The binder covers a surface of a bacterial Roadblock/LC7 domain-containing protein where a largely hydrophobic helix face lies beside an exposed β-strand edge, with a polar loop joining the two. An 89-residue minibinder pairs its first strand with that edge and lays its sheet and helix against the target helix.

Target sequence: MKMNGEVKQKINDALSHLIWETSSKCVFLVDINGNLISAAGYTGDIDTVDLASLSASHFAATAALARMMNDNKFTVLFHKGKKESIDINKVGSKYLLVTVFGEKTVLGVLQKETKKTIDSLESILKEYSKVEEKPIKDVKNTLSQEIDSLLKDM

Starting binder: DEIVEMRSEDGNRLVLTRREDGDDVLYTLRRSKPGEPDRVMTLRVAPDGSYRREGADPPDPDSPLARRAVQAMIQIFDIFEPGSAAALQ

Predicted structure:
Amino acid sequence: MKMNGEVKQKINDALSHLIWETSSKCVFLVDINGNLISAAGYTGDIDTVDLASLSASHFAATAALARMMNDNKFTVLFHKGKKESIDINKVGSKYLLVTVFGEKTVLGVLQKETKKTIDSLESILKEYSKVEEKPIKDVKNTLSQEIDSLLKDM
Amino acid sequence: DEIVEMRSEDGNRLVLTRREDGDDVLYTLRRSKPGEPDRVMTLRVAPDGSYRREGADPPDPDSPLARRAVQAMIQIFDIFEPGSAAALQ
Repeated sequence: MKMNGEVKQKINDALSHLIWETSSKCVFLVDINGNLISAAGYTGDIDTVDLASLSASHFAATAALARMMNDNKFTVLFHKGKKESIDINKVGSKYLLVTVFGEKTVLGVLQKETKKTIDSLESILKEYSKVEEKPIKDVKNTLSQEIDSLLKDM
Repeated sequence: DEIVEMRSEDGNRLVLTRREDGDDVLYTLRRSKPGEPDRVMTLRVAPDGSYRREGADPPDPDSPLARRAVQAMIQIFDIFEPGSAAALQ
């Protein structure tokens, strides 16, 4: 997916606003195939390309587990680490909003502000997607395919 | 404890945990639906990779679904191995 400079700036502004309201460390917009669309915040010690790919894989793998239990309606994945946590939310059908945060972030505030940011991003991305009107290549999630294969061999 | 939680707007939750217990690693899968009792499965994995199910209210240990869920849990936690996002604290 190709982004012009104006769209990228609108996206970055939305991510920066989320950080400002929540005191999170950094925020990423990622497509569901793991491509990094935009990043904001403190990323100096983070491989942002790798984090984008891992976040998409994590969401896909956990979604596959949920589907095995007949639950297809989840939209939020939270991963609590020892010092930092990651909150991943669907943005429309094609994107993920990934927030890395620590002790300075109040989770209730993050959840409230994330909903506002998702609404803003969906508006921006809908307009951009509509204008482009290019075919999107199907890229299979490798981890999800591997899980499905293993489960079928049982 | 490392925790992975998924939530739906309907209030359904899927909570996975991983913790060390001596030389073993314990994985727990908890599925919650409003108005229903939780379903819980715990997996203990030894250093040689062997594992067994344990804990309260285990599902049928030999069911194909339980086996697949075990494999998926292990893979999910391996995605964020130390040195990536979880190590960014």

All structures and binding effects here are computed predictions, and none is an experimental measurement. Each variant makes substitutions in the baseline, the best binder so far.

## Variant 1: F80T

Is F80T a favourable change? No, it is predicted to be unfavourable. F80, in the loop after the binder's helix, rests against target L54, H58, H79 and I86. Threonine keeps only the histidines, and the binder repositions. A small polar side chain probably cannot fill this partly hydrophobic site.

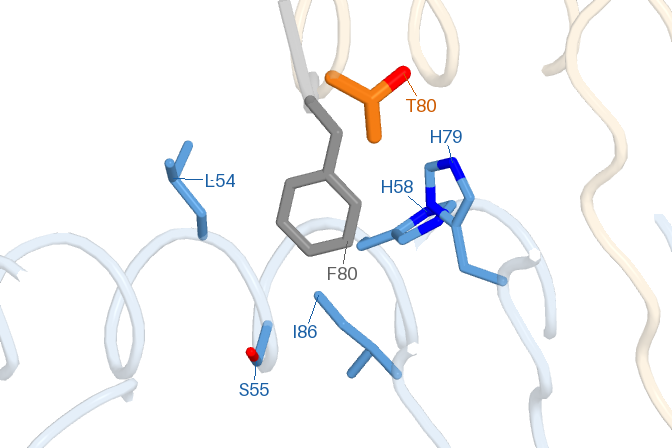
F80T, with the old side chain gray, the new one orange, and target residues including L54, H58, H79 and I86 blue. Dashes in these pictures mark polar contacts in a single prediction; the discussion ignores those that don't recur across predictions.

## Variant 2: L88M

Would one expect L88M to bind less well than the baseline? No, comparable binding is expected. Near the binder's C-terminus, leucine only grazes target E84, while methionine lies against E84 and I86. The added contact brings no evident benefit, so leucine stays.

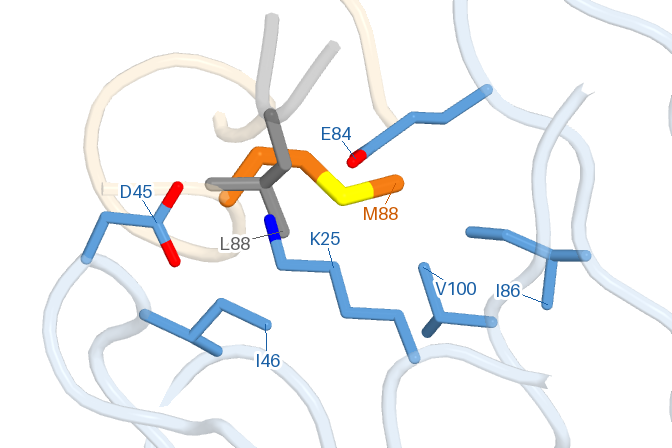
L88M near target E84 and I86.

## Variant 3: M6V

Is M6V deleterious to binding? Yes, according to the prediction. From the binder's first strand, M6 reaches target T62, A63, F74 and L77, between helix and strand. Valine reaches only T62, and the binder settles differently, suggesting that hydrophobicity without length is insufficient.

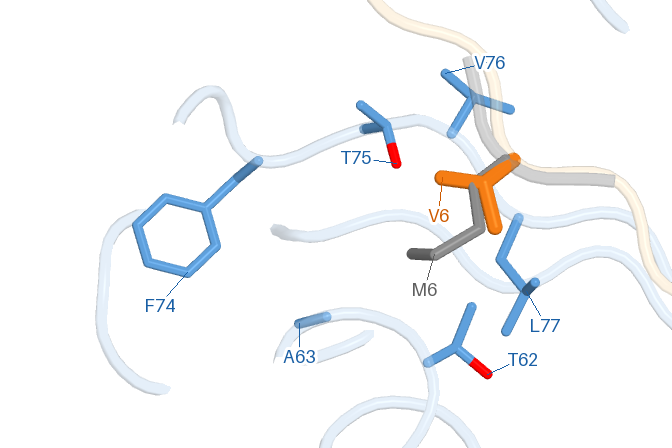
M6V among target T62, A63, F74 and L77.

## Variant 4: I79M

Does binding go down after I79M? No, it is predicted to stay level. This binder helix position keeps target H58 and exchanges L54 for S57. The trade appears even, and isoleucine is retained.

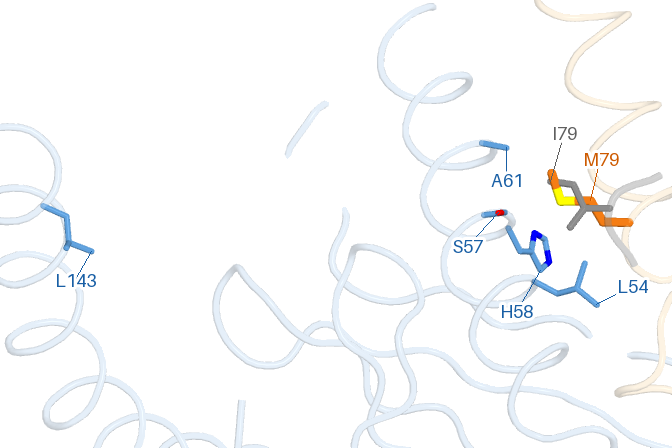
I79M beside target L54, S57 and H58.

## Variant 5: M6K

Does M6K favour binding? No, it is predicted to be strongly unfavourable. No reliable bound arrangement emerges, so new contacts cannot be assigned. Lysine has the length that valine lacks, but would probably bury a charge in methionine's mostly nonpolar pocket.

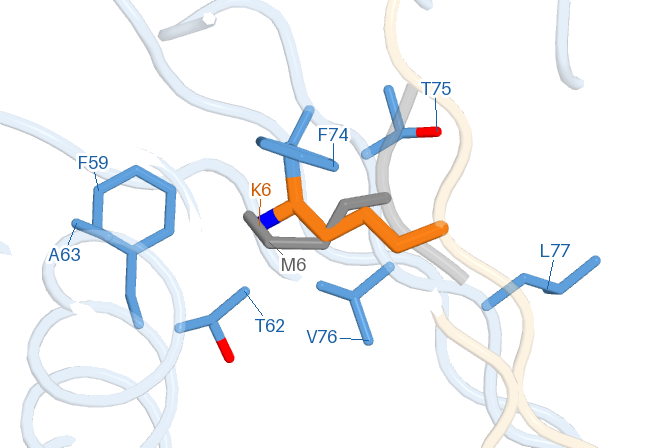
M6K with target F59, T62, F74 and L77.

## Variant 6: S8K

Is S8K expected to bind less well than the baseline? No, better binding is predicted. At the end of the binder's first strand, serine touches only target K73. Lysine keeps that contact, adds F74, forms a salt bridge with D71 and hydrogen-bonds to the N72 backbone. Binder N12 also gains a hydrogen bond to target D71. Length and positive charge seem to suit this loop, and S8K enters the baseline.

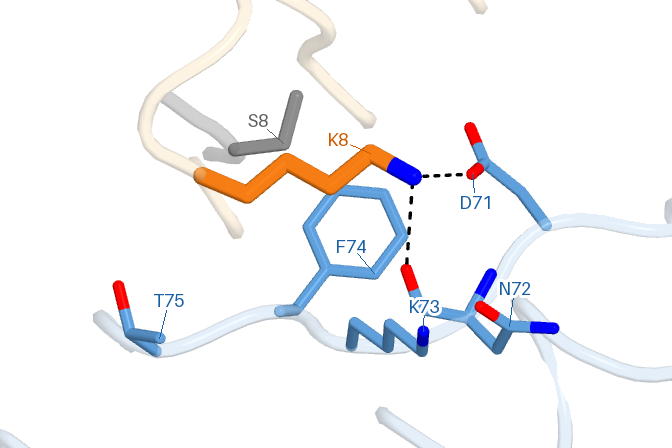
S8K beside target D71, N72, K73 and F74.

## Variant 7: R31H and K33R

Are R31H and K33R together deleterious? No, they are predicted to be advantageous, and both carry forward. On the binder's third strand, R31 touches target M69 and hydrogen-bonds to its backbone. Histidine still touches M69 but bonds to D71, while binder R39 takes over the backbone bond. Binder loop position 33 only brushes target D71 either way. The richer polar network may outweigh contacts lost by binder E2 and V4, though neither substitution is tested alone.

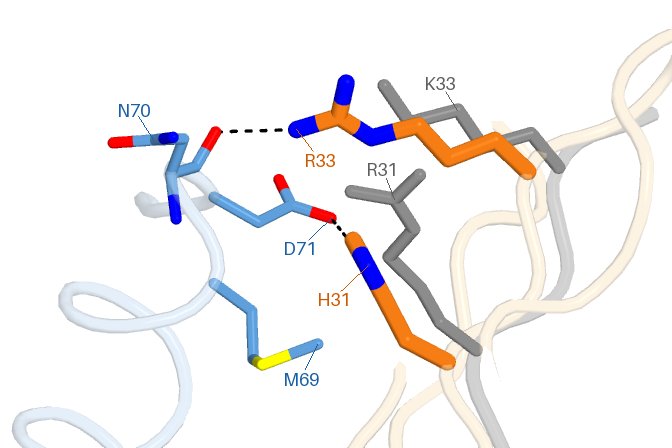
R31H and K33R near target M69, N70 and D71.

## Variant 8: M73Y

Does binding fall with M73Y? Yes, predicted binding falls. On the binder's helix, methionine scarcely reaches target L65, whereas tyrosine sits against it. The closer contact does not explain the loss.

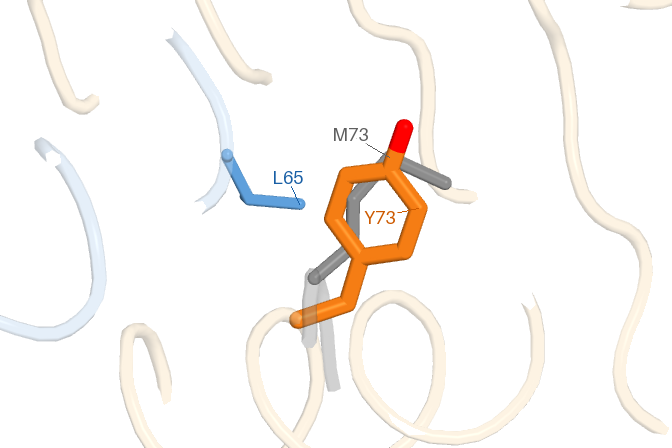
M73Y beside target L65.

## Variant 9: E5I

Is E5I a helpful substitution? No, predicted binding is far worse, with no dependable placement of the binder. In the baseline's first strand, E5 pairs with target F78 through backbone hydrogen bonding. Isoleucine could in principle do the same, so this contact leaves the result unexplained.

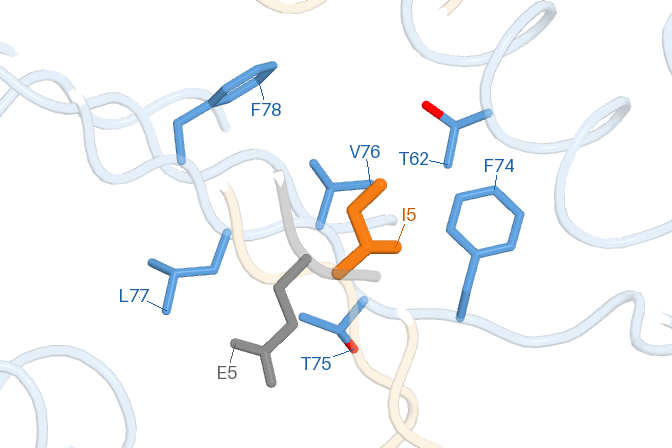
E5I with target V76, L77 and F78.

## Variant 10: R33K and R68K

Would R33K with R68K be expected to weaken binding? No, similar binding is expected. Binder loop position 33 remains marginal, skimming target N70 as well as D71. On the binder's helix, K68 keeps target M68 and adds L151. Both substitutions preserve charge, which may explain the tolerance, and neither is kept.

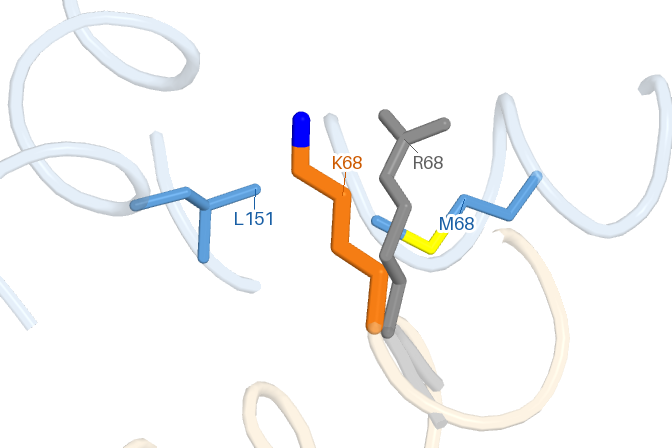
R68K beside target M68 and L151.

## Variant 11: I76F

Does I76F harm binding? Yes, the predicted harm is large. From the binder's helix, I76 meets target A61, T62 and L65. Phenylalanine trades L65 for H58. Binder I79 loses target H58, while binder F80 loses target I86 and gains S57 and A61. The ring probably crowds a closely fitted core.

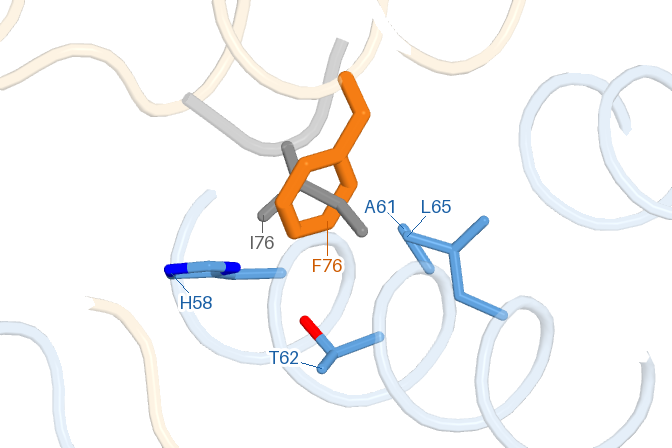
I76F among target H58, A61, T62 and L65.

## Variant 12: M6R and I79E

Does binding drop after M6R and I79E? Yes, it is predicted to drop steeply, and no credible complex emerges. Binder M6 normally fills the pocket between target helix and strand, and binder I79 covers target L54, S57 and H58. Charging both sites is probably costly, as M6K suggests for the first, but their shares cannot be separated.

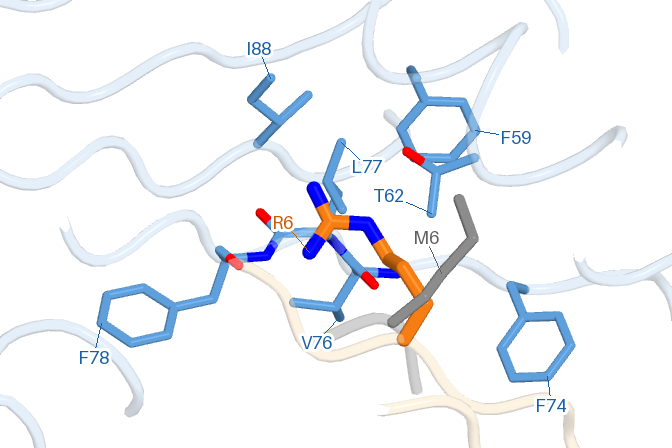
M6R, with the variant overlaid on the earlier design's pose, near target F59, T62, F74 and L77.

## Variant 13: N12K

Is N12K favourable for binding? It is predicted to be neutral. On the binder's second strand, asparagine hydrogen-bonds to target D71 and contacts F74. Lysine only skims both, and binder K8 loses target K73. These contacts appear dispensable, although N12 stays.

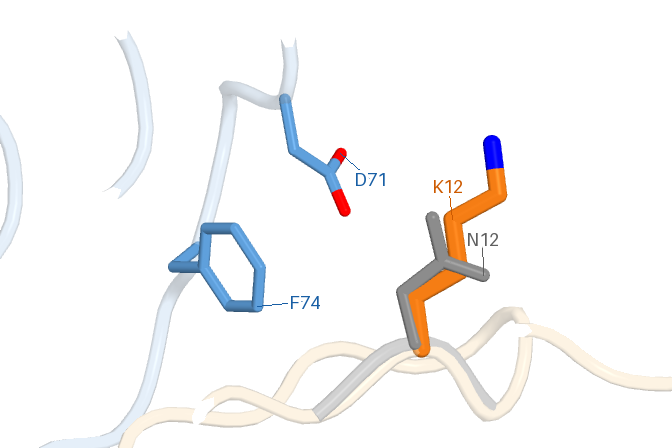
N12K near target D71 and F74.

## Variant 14: L65F

Is L65F expected to bind more poorly than the baseline? No, stronger binding is predicted. Leucine at this binder helix position touches target M68, while phenylalanine spans M68 and M69. Aromatic rings sit well against methionine, a plausible source of the gain. L65F joins the baseline.

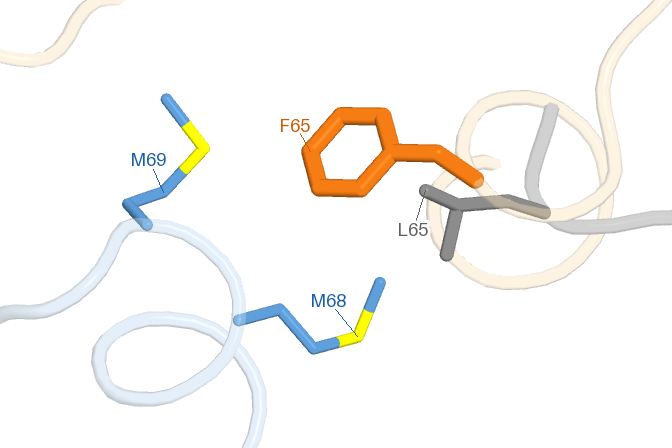
Binder L65F beside target M68 and M69.

## Variant 15: K8S and L88Q

Is K8S with L88Q detrimental? Yes, modelled binding is weaker. Serine retains target K73 and F74 but loses the D71 salt bridge and N72 hydrogen bond. In the binder's tail, glutamine gives up target I86. New contacts from binder V4, L14 and R33 do not compensate. The S8K result implicates the lost lysine, though L88Q may contribute.

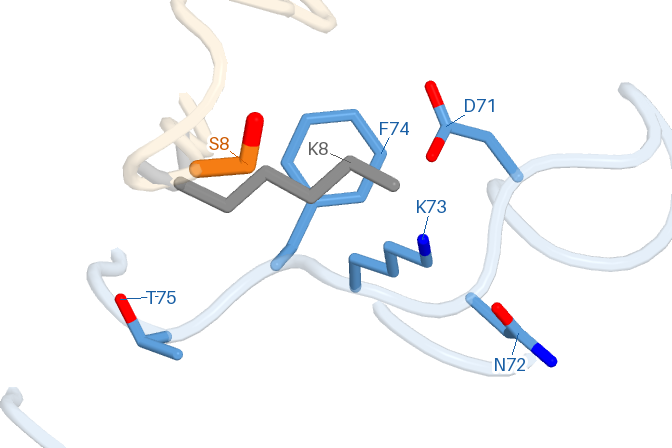
K8S beside target D71, N72, K73 and F74.

## Variant 16: N12H and L14W

Does binding decline with N12H and L14W? Yes, a sharp decline is predicted, and the binder's placement becomes uncertain. In the baseline's second strand, N12 meets target D71 and F74, and L14 meets target L65 and A66. Since position 12 tolerates lysine, tryptophan's bulk is the likelier cause, but it is not tested alone.

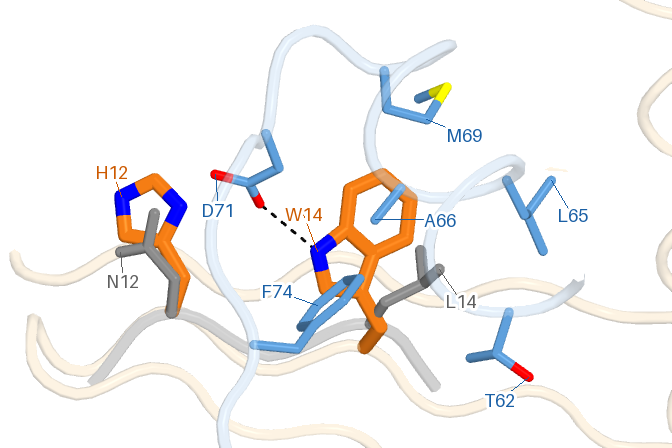
N12H and L14W with target L65, A66, D71 and F74.

## Variant 17: L29Y

Is L29Y a beneficial change? It is predicted neither to help nor to harm. On the binder's third strand, tyrosine keeps target M69 but loses L65. Binder R39 releases target M69, while binder L14 gains it and binder R33 bonds to the target backbone at M69 and N70. These shifts seem to cancel, and leucine remains.

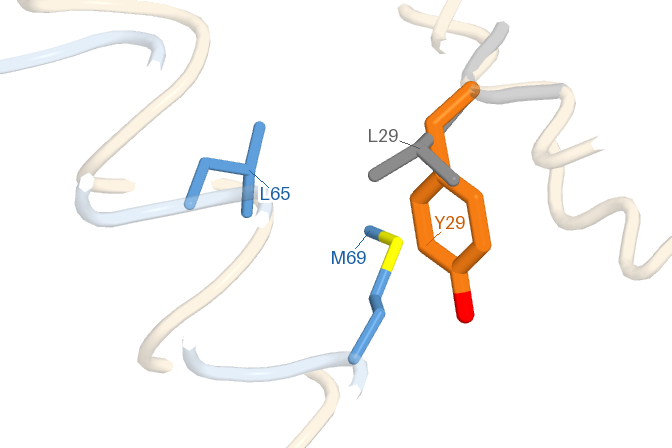
L29Y near target L65 and M69.

## Variant 18: E5D

Should E5D bind less well than the baseline? Yes, far weaker binding is expected, with no trustworthy bound structure. Aspartate keeps the charge but favours strands less, which might disturb backbone pairing with target F78. Yet strand-friendly isoleucine also fares badly, so neither charge nor strand preference alone explains the preference for glutamate.

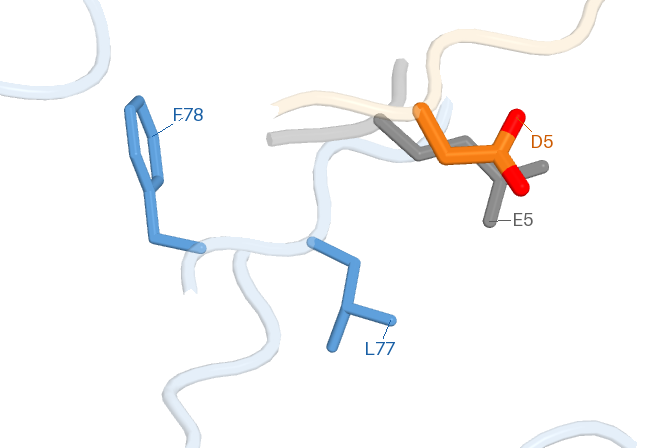
E5D with target L77 and F78.

## The resulting design

The best design is variant 14, which carries S8K, R31H, K33R and L65F. It is predicted to bind far better than the start, with a confidently modelled interface.

Final binder: DEIVEMRKEDGNRLVLTRREDGDDVLYTLRHSRPGEPDRVMTLRVAPDGSYRREGADPPDPDSPFARRAVQAMIQIFDIFEPGSAAALQ

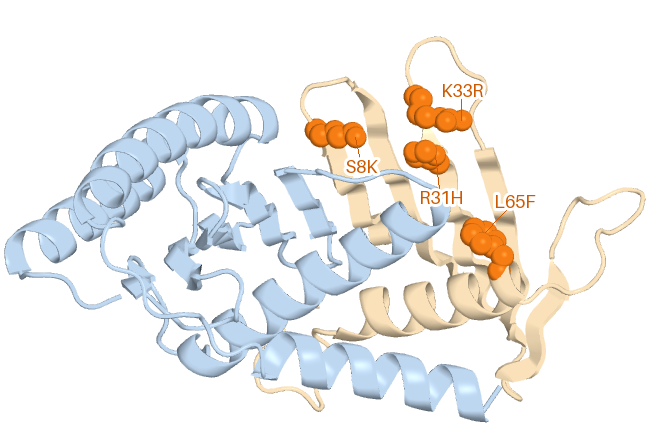
The final complex, with the target pale blue, the binder pale orange and side chains that differ from the start as orange spheres.

The predictions favour a binder whose I3, E5 and R7 pair with the target's strand edge, with glutamate retained at position 5. Beside that strand, they favour a fitted hydrophobic core: long, uncharged M6, compact I76 and aromatic F80. Around the core, they reward lysine at binder position 8 and probably histidine at 31, both facing target D71, and an aromatic ring at binder position 65 against target M68 and M69.

Binder positions 12, 29, 79 and 88 tolerate some variation. The predictions argue against shortening or charging position 6, putting a small polar residue at 80, or placing bulky rings at 73, 76 and possibly 14.